# Variants of an antibody Fv against the condensin-2 subunit H2 C-terminal domain

## The starting interface

The starting design is an antibody Fv that rests on strands and adjoining loops of its target, a condensin-2 complex subunit H2 C-terminal domain-containing protein from Araneoidea. All structures and outcomes described here are computed predictions, and no binding has been measured.

Target sequence, possibly one domain of the protein: MPGLLKNSEREPFEVHVYGNRIIKYFTDNNKNMISFAEFCEGKEHWETCRYFFACLHLAASDKVGISTIKKADGTDVLLLTLLSKD

Starting design: VH: QVQLVQSGAEVKKPGSSVKVSCKASGYTFTDYGIHWVRQAPGQGLEWIGVIYPEEDAAAYNQKFKGRATITADKSTSTAYMELSSLRSEDTAVYYCARPGSSSKYDGGNFDVWGQGTLVTVSS VL: QIQLTQSPSSLSASVGDRVTITCSASSSVSSLYWYQQKPGKAPKAWIYKTSNLESGVPSRFSGSGSGTDYTLTISSLQPEDFATYYCQQAYQHPYTFGGGTKVEIK

Modelled complex:
């Protein structure tokens, strides 16, 4: 049977680990504003869900600003702004 | 070669609207935001807003909310900025500009500018 | 929004002088951008990310700073350097510019 990664084969979720990867992406790529979709490009859906929660955690601790811009069709582009590297 | 070419100068009466075009060439239009910046005679630079053509999404300086509309036409690689309810203090040169960054949302270092469009608002 | 205050607003200096222009932000930014503008022309990107010279910018130009305080320095002013210089932050919307520093050669 073709193999799919089961939940037990995924890395454990640690919100601070995921949050630090987001911060590292900003600093490694010398960026101060990105879209969430850009960061999640190539990631699986279960990874994207975890990173979304990590973004909320970073925003609650004032490390990242979350904003949106509105498309003509009424949907949003989610933007992240680096506020603190620490 | 990367180039932004703007529409010609306009003379407008107070209370009217103006729509300035900015045609891009020499690069993939949807890879970058197009920003609008104005400069009143003898004054500094003021950011109006940005359009991200791939998403058809815009953001604005709150100073211009309700009066500015920034759009893009992907089929012609052209961005537009419309400013309504014009006043004499809206007399300025209007520029479109593109950042040099490879990320479309990270908008620093405007290294490509249009030639500018003078909009004169007078009675 | 983040306000940028440039100082001085204008200056006159002789060929060969060292010129320093400052840009102060109302809150911390990660880096700063500088533009040169000559009369009747669009601004030109001059220094990006605080200290990096754009292609074709003479090595007599330098940029430095961090946090809220940034400078542009011309080590030996030349006649072709007369222009207005603007700083800019792209840390958050709305993007903002300093008020400009007009440099005149005596």
């Amino acid at each position: 049977m073709p193999g799919l990664l089961k939940n037990s084969e995924r890395e454990p979720f640690e919100v601070h680990v995921y949050g630090n990867r987001i911060i590292k992406y900003f600093t490694d790529n010398n960026k101060n504003m990105i879209s969430f979709a850009e960061f999640c490009e190539g990631k699986e859906h279960w990874e994207t869900c975890r990173y979304f929660f990590a973004c909320l955690h970073l925003a609650a601790s004032d490390k990242v600003g979350i904003s949106t811009i509105k498309k003509a069709d009424g949907t949003d582009v989610l933007l992240l702004t680096l506020l603190s590297k620490d | 070669q990367v180039q932004l070419v703007q529409s010609g100068a306009e003379v407008k009466k107070p209370g009217s609207s103006v729509k300035v075009s900015c045609k891009a060439s020499g690069y993939t239009f949807t890879d970058y935001g197009i920003h609008w910046v104005r400069q009143a005679p003898g004054q500094g630079l003021e950011w109006i807003g940005v359009i991200y053509p791939e998403e058809d999404a815009a953001a604005y300086n709150q100073k211009f909310k309700g009066r500015a509309t920034i759009t893009a036409d992907k089929s012609t690689s052209t961005a537009y900025m419309e400013l309504s309810s014009l006043r004499s203090e809206d007399t300025a040169v209007y520029y479109c500009a593109r950042p040099g960054s490879s990320s479309k949302y990270d908008g620093g270092n405007f290294d490509v500018w249009g030639q500018g469009t003078l909009v004169t608002v007078s009675s | 929004q983040i306000q940028l205050t440039q100082s001085p607003s204008s200056l006159s200096a002789s060929v060969g002088d060292r010129v320093t222009i400052t840009c102060s932000a109302s809150s911390s930014v990660s880096s700063l951008y500088w533009y040169q503008q000559k009369p009747g022309k669009a601004p030109k990107a001059w220094i990006y990310k605080t200290s990096n010279l754009e292609s074709g910018v003479p090595s007599r130009f330098s940029g430095s700073g961090s946090g809220t305080d940034y400078t542009l320095t011309i080590s030996s002013l030349q006649p072709e350097d007369f222009a207005t210089y603007y700083c800019q932050q792209a840390y958050q919307h709305p993007y903002t510019f300093g008020g400009g520093t007009k440099v005149e050669i005596k």

Numbering is sequential along each chain. Binder residues are marked VH or VL, and unmarked residues belong to the target.

In CDR-H2, VH Tyr52, VH Glu55 and VH Ala57 cover the strand residues Ile69, Lys71 and Val77, while VH Asp56 forms a backbone hydrogen bond with Ala72. CDR-H3 lies against Lys31, Met33 to Ser35, and Leu79. The VL chain meets the target loops, with VL Lys49 at Asn30, VL Ala90 at Asn32, and VL Tyr91 at Asn32, Leu82 and Leu83.

## The VH loops and their VL neighbours

Design 1 makes the change VH Y105W in CDR-H3, where the tyrosine lies against Met33, Ile34, Ser35 and Leu79. Taken alone, the variant is predicted to bind more tightly than the start, and it becomes the working design, the basis for further changes. The tryptophan keeps these contacts and also reaches Val77. Its larger ring probably covers more of this mostly hydrophobic strand surface.

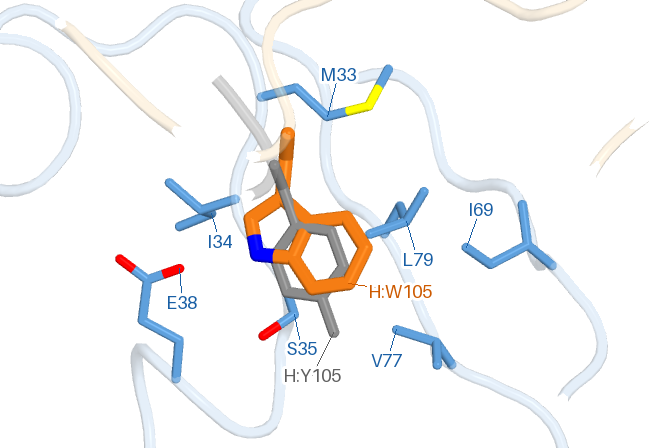
VH Y105W beside Met33, Ile34, Ser35, Val77 and Leu79, with the old side chain gray, the new one orange and target residues blue. In every panel, a dashed line is a polar contact in that particular model; the text goes by what most predictions agree on, which may be fewer bonds.

Design 2 introduces VH A58T in CDR-H2, where the alanine only grazes Ile69 and Lys70. In silico, the change should leave affinity about the same, and it is not kept. The threonine forms a backbone-to-backbone hydrogen bond with Lys70. Such a bond needs no particular side chain, which may be why threonine offers no clear advantage.

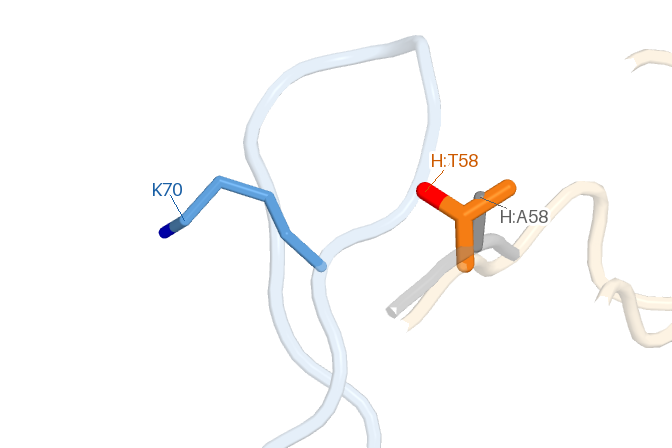
VH A58T beside target Lys70.

Design 3 combines VH S103P in CDR-H3 with VL S30E in CDR-L1. VH Ser103 rests on Lys31 and hydrogen-bonds to the Met33 backbone, while VL Ser30 hydrogen-bonds to Asn32. This variant of the working design is a weaker predicted binder and is set aside. Both bonds disappear, although VH Trp105 gains one to Glu38. The proline stays on Lys31, and the glutamate merely brushes Leu82, Leu83 and Lys85. Proline may constrain the loop, or a charge may suit the leucines poorly, but the two effects cannot be separated.

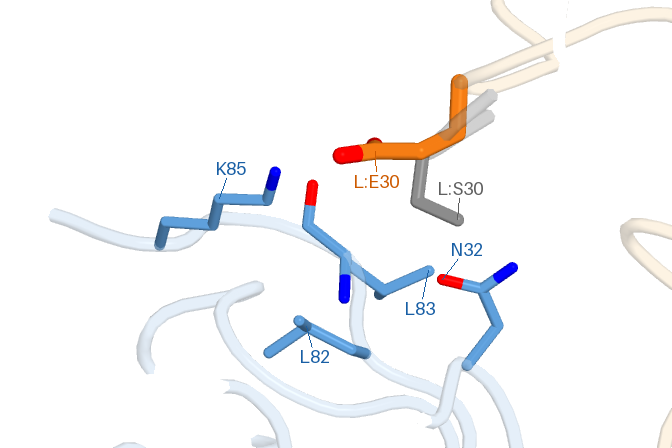
VL S30E with target Asn32, Leu82, Leu83 and Lys85.

Design 4 carries VH D56M in CDR-H2, where the aspartate touches Ala72 and pairs with its backbone. On its own, the variant may well bind as tightly as the working design in the model, and the aspartate stays. Methionine loses the packing but preserves the backbone bond, suggesting that the main chain matters more here than the side chain.

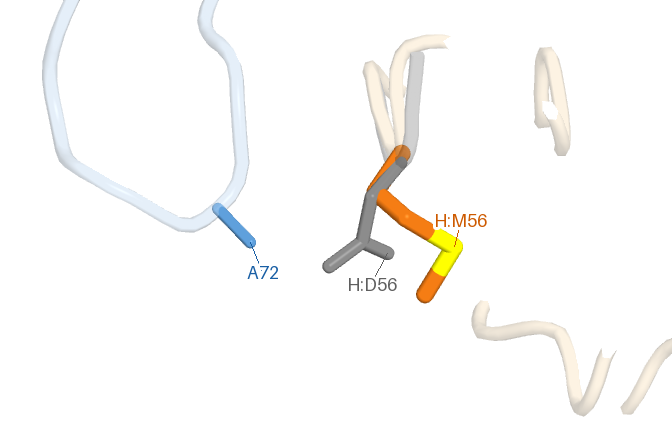
VH D56M beside target Ala72.

Design 5 makes the adjacent change VH A57L, at an alanine that sits against Ile69 and Lys71. In silico, it should lower affinity sharply, and it is dropped. The Fv can no longer be placed reliably on the target, so the leucine's contacts are unknown. A plausible inference is that the space accommodates a methyl group but not a long branched chain.

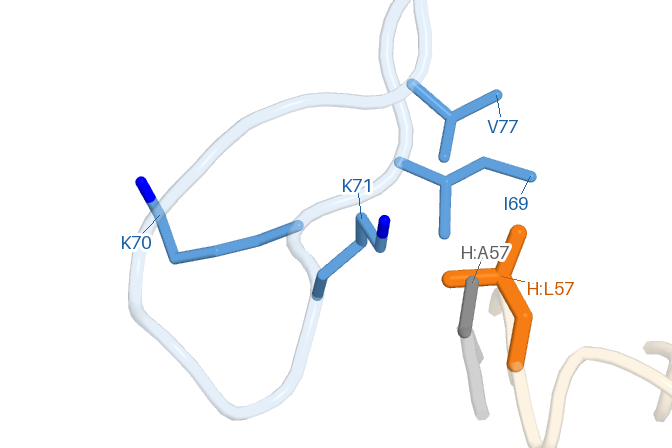
VH A57L with target Ile69, Lys70, Lys71 and Val77.

Design 6 pairs the reversion VH W105Y with VL H93F in CDR-L3. The tryptophan covers Met33 to Ser35, Val77 and Leu79, and the histidine scarcely reaches Ile69. Relative to the working design, the pair is modelled as a weaker binder and is not retained. The phenylalanine contacts Met33 and Leu79, but the tyrosine gives up Val77, and VH Ser103 loses its bond to Met33. Given design 1, the smaller ring at VH 105 is the likely cause.

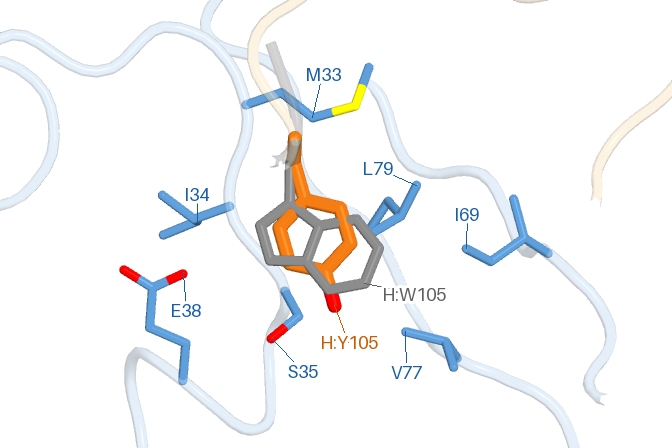
VH W105Y with target Met33, Ile34, Ser35, Val77 and Leu79.

Design 7 joins VH Y52I in CDR-H2 to VL K49Q in CDR-L2. The tyrosine leans on Ile69, and the lysine hydrogen-bonds to Asn30, including its backbone. Taken together, the changes are predicted to make binding far less tight, and both original residues stay. No dependable bound arrangement emerges. Removing an aromatic face and a charged donor may loosen separate parts of the interface, though either change could dominate.

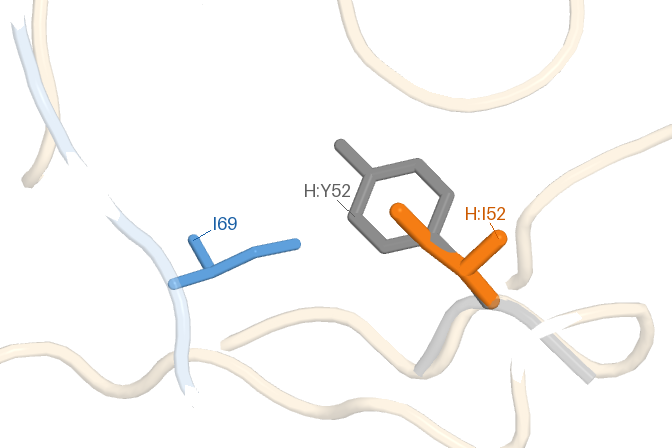
VH Y52I beside target Ile69, with the variant laid onto the earlier design's pose.

## CDR-L1 and the target segment from Leu82 to Lys85

Design 8 combines VH E55Y in CDR-H2 with VL S30I. The glutamate makes only glancing contact with Lys71, and the serine hydrogen-bonds to Asn32. In silico, the pair should greatly lower affinity, so the working design stands. The modelled complex is too uncertain for its contacts to explain the result.

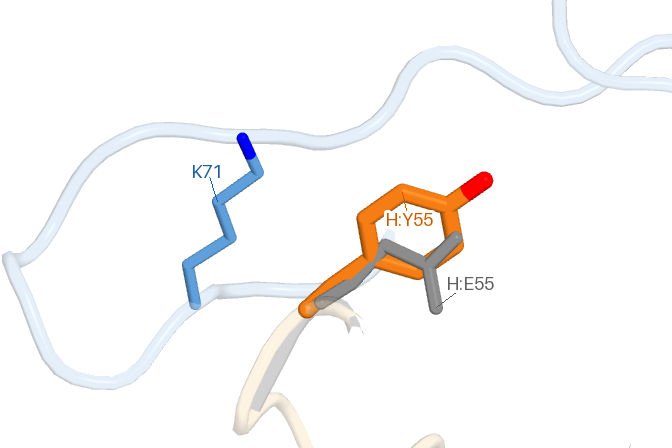
VH E55Y beside target Lys71, with the variant superposed on the earlier design's pose.

Design 9 pairs VL S30I with VL Y91E in CDR-L3. In the working design, the serine bonds to Asn32 and the tyrosine lies on Thr81 and Leu83. This variant is a stronger predicted binder and becomes the working design. The isoleucine extends along Leu82, Leu83, Ser84 and Lys85, while the glutamate retains Leu83. VL Ser31 now bonds to Asn32, and VH Ser102 to the Asn30 backbone. A hydrophobic side chain plausibly suits the leucines, although neither change is isolated. Since VL Ile30 is tolerated here, VH E55Y is the likelier liability in design 8.

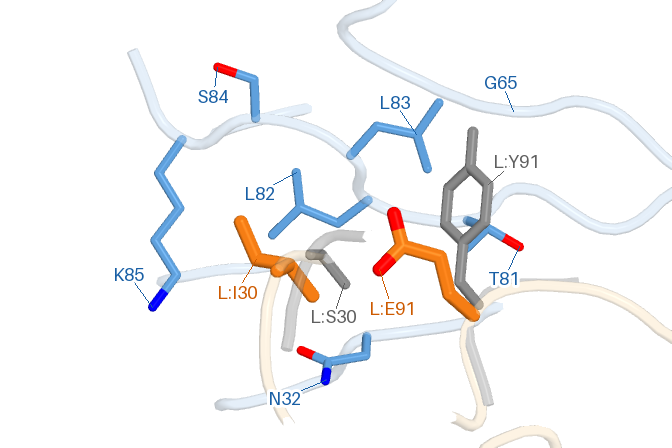
VL Y91E and VL S30I with target Asn32 and Thr81 to Lys85.

Design 10 carries VL I30G and VL H93F. The isoleucine spans Leu82 to Lys85, and the histidine just skims Ile69. Taken as a pair, the changes may well loosen binding, according to the prediction, and neither is kept. Glycine offers only a backbone hydrogen bond to Ser84, and the phenylalanine settles on Ile69. The bonds from VL Ser31 to Asn32 and VH Ser103 to Met33 are lost, while VH Ala58 gains one to Lys70. Lost packing at VL 30 is a reasonable explanation, but the phenylalanine may also contribute.

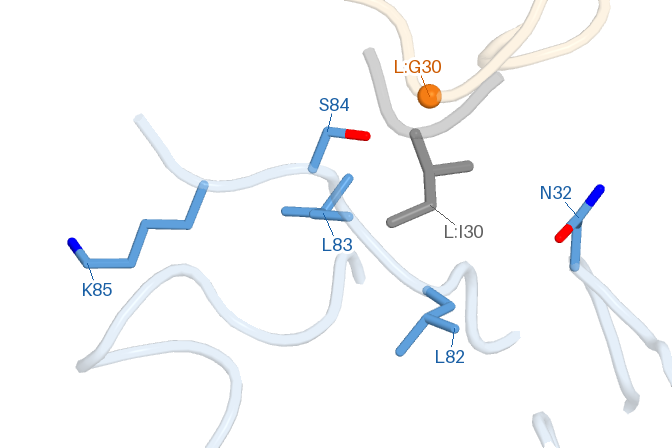
VL I30G with target Asn32 and Leu82 to Lys85.

## CDR-H3 and the surface around target Asn32

Design 11 combines VH W105Q with VL S31E in CDR-L1. The tryptophan covers Met33 to Ser35, Val77 and Leu79, and the serine bonds to Asn32. In silico, affinity should fall steeply, and the pair is discarded. No trustworthy placement of the Fv is obtained. Polar glutamine is probably a poor substitute for a broad ring on this patch, though the glutamate's share is unknown.

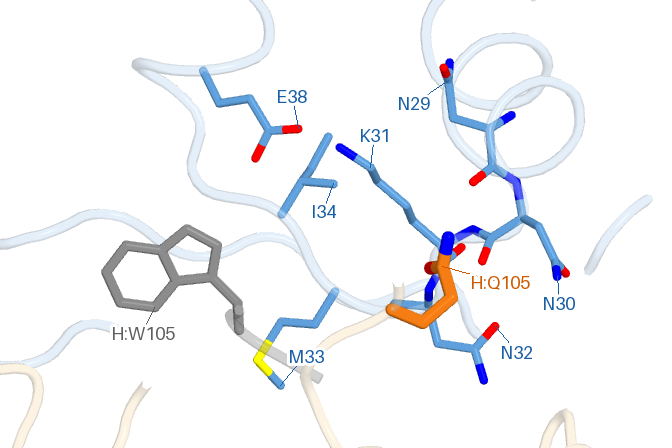
VH W105Q with target Asn29 to Ile34 and Glu38, the variant laid onto the earlier design's pose.

Design 12 introduces VH D106L in CDR-H3 and VL E91F. The aspartate touches Asn32 and hydrogen-bonds to the backbones of Asn32 and Met33, while the glutamate rests on Leu83. Compared with the working design, this is a far weaker predicted binder and is not adopted. The phenylalanine keeps Leu83, but the leucine hardly reaches Asn32 and Met33, and VL Ser31 loses its bond to Asn32. A leucine side chain cannot accept hydrogen bonds, so it may leave the target backbone without a polar partner.

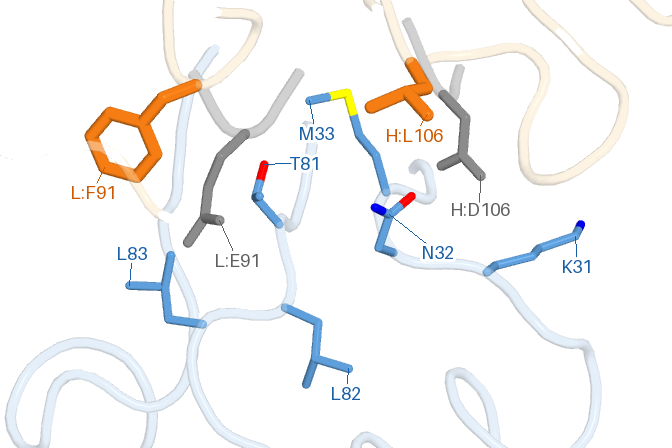
VL E91F and VH D106L with target Lys31 to Met33 and Thr81 to Leu83.

Design 13 alters neighbouring residues with VH W105I and VH D106Y. The tryptophan occupies the strand patch, and the aspartate holds the backbone of Asn32 and Met33. Together, the changes are expected to give much looser binding, and the working design is unchanged. The prediction settles on no reliable complex. Reduced hydrophobic coverage and loss of the carboxylate could each be responsible.

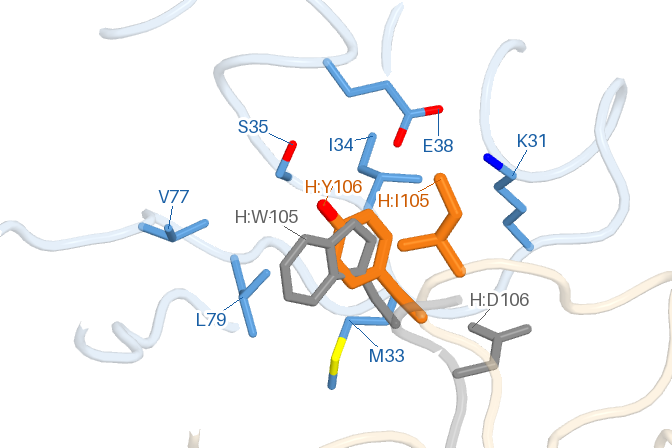
VH D106Y and VH W105I with target Lys31, Met33 to Ser35, Val77 and Leu79.

Design 14 pairs VH E55W with VH W105L. The glutamate now touches Val77, at the patch that VH Trp105 covers. In silico, the pair should lower affinity substantially, and it is not carried forward. The Fv shifts on the target. VH Trp55 takes over Ile34, Ser35 and Leu79 and bonds to the helix residue Glu38, while VH Leu105 only brushes Asn32 and Leu82. CDR-H3 loses contacts with Asn30, Lys31 and Met33, and VH Glu54 approaches the like-charged Glu38. The patch may be drawing in the relocated tryptophan at the expense of the surrounding interface.

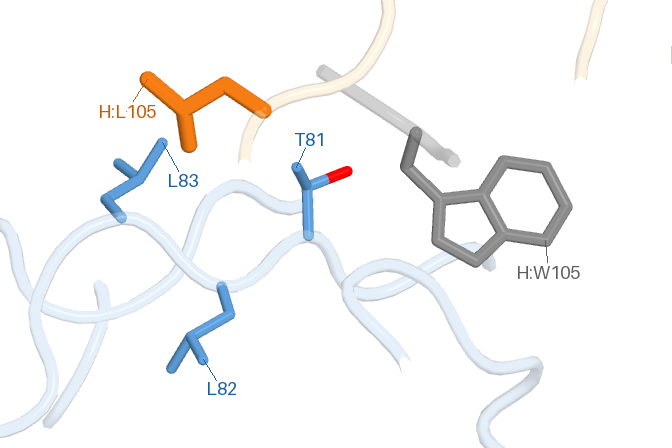
VH W105L with target Thr81, Leu82 and Leu83, the old binder laid onto the new pose.

Design 15 combines VH S103L with VL S31D. VH Ser103 contacts Lys31 and bonds to the Met33 backbone, and VL Ser31 bonds to Asn32. As a variant of the working design, it is computed to be a stronger binder and takes its place. The aspartate keeps the Asn32 bond and adds a salt bridge to Lys85, whereas the leucine only grazes Asn30 and Lys31. VL Lys49 gains a bond to Asn32 and VH Glu55 meets Lys71, while VH Ser102 releases Asn30. The new charge pair is a plausible source of the gain, though it is not tested alone. The serine's bond to Met33 appears dispensable.

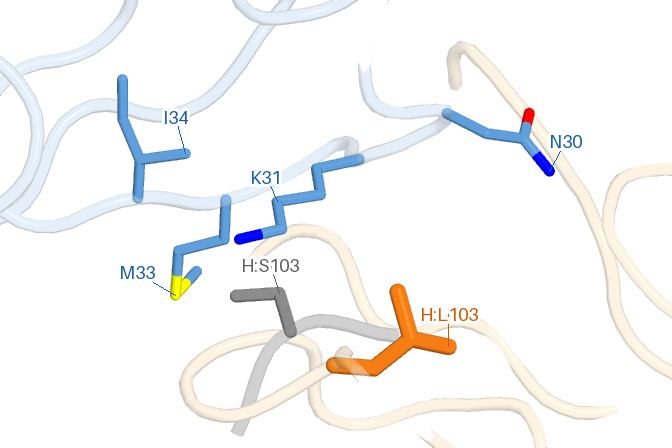
VH S103L with target Asn30, Lys31, Met33 and Ile34.

Design 16 carries VH A59I in CDR-H2 and VH W105F. The alanine lightly touches Ile69, and the tryptophan covers Met33 to Ser35, Val77 and Leu79. Taken together, the changes are predicted to weaken binding greatly, and neither is kept. The isoleucine presses on Ile69, and the phenylalanine holds the patch except for Val77. The smaller ring or crowding at Ile69 may contribute, but these modest contact differences do not explain so large a loss.

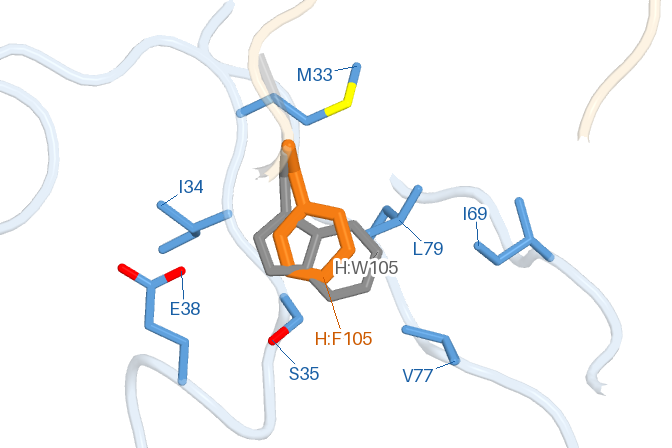
VH W105F with target Met33, Ile34, Ser35, Ile69, Val77 and Leu79.

## The whole interface

The best design overall is design 15, which carries VH S103L, VH Y105W, VL S30I, VL S31D and VL Y91E. It is predicted to bind far more tightly than the start, and its interface is modelled with confidence.

Final sequence: VH: QVQLVQSGAEVKKPGSSVKVSCKASGYTFTDYGIHWVRQAPGQGLEWIGVIYPEEDAAAYNQKFKGRATITADKSTSTAYMELSSLRSEDTAVYYCARPGSSLKWDGGNFDVWGQGTLVTVSS VL: QIQLTQSPSSLSASVGDRVTITCSASSSVIDLYWYQQKPGKAPKAWIYKTSNLESGVPSRFSGSGSGTDYTLTISSLQPEDFATYYCQQAEQHPYTFGGGTKVEIK

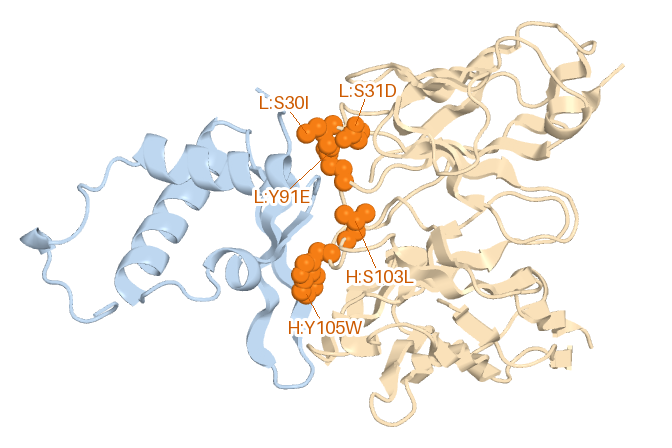
The final complex, with the target pale blue, the binder pale orange and side chains that differ from the start as orange spheres.

The predictions favor a large aromatic side chain on the strand patch formed by Met33 to Ser35, Val77 and Leu79. Tryptophan at VH 105 is the only gain traced to a single change, and every replacement of it fares worse, although each comes with a second change. Beside it, the models favor aspartate at VH 106 as a partner for the backbone of Asn32 and Met33.

On the VL side, where the evidence comes from paired changes, the favored arrangement places hydrophobic VL Ile30 along Leu82 to Lys85 and the short acidic VL Asp31 between Asn32 and Lys85. VL Glu91 lies against Leu83, VL Tyr33 bonds to Asn32, and VL Lys49 bonds to both Asn30 and Asn32.

In CDR-H2, the predictions favor keeping VH Ala57 small and, less certainly, keeping VH Tyr52 on Ile69. VH 56 and VH 58 bond through the backbone and gain nothing from the side chains tried. The changes to avoid, by these predictions, are added bulk at VH 57 and, on paired evidence, large aromatics at VH 55, smaller side chains at VH 105 and loss of the carboxylate at VH 106.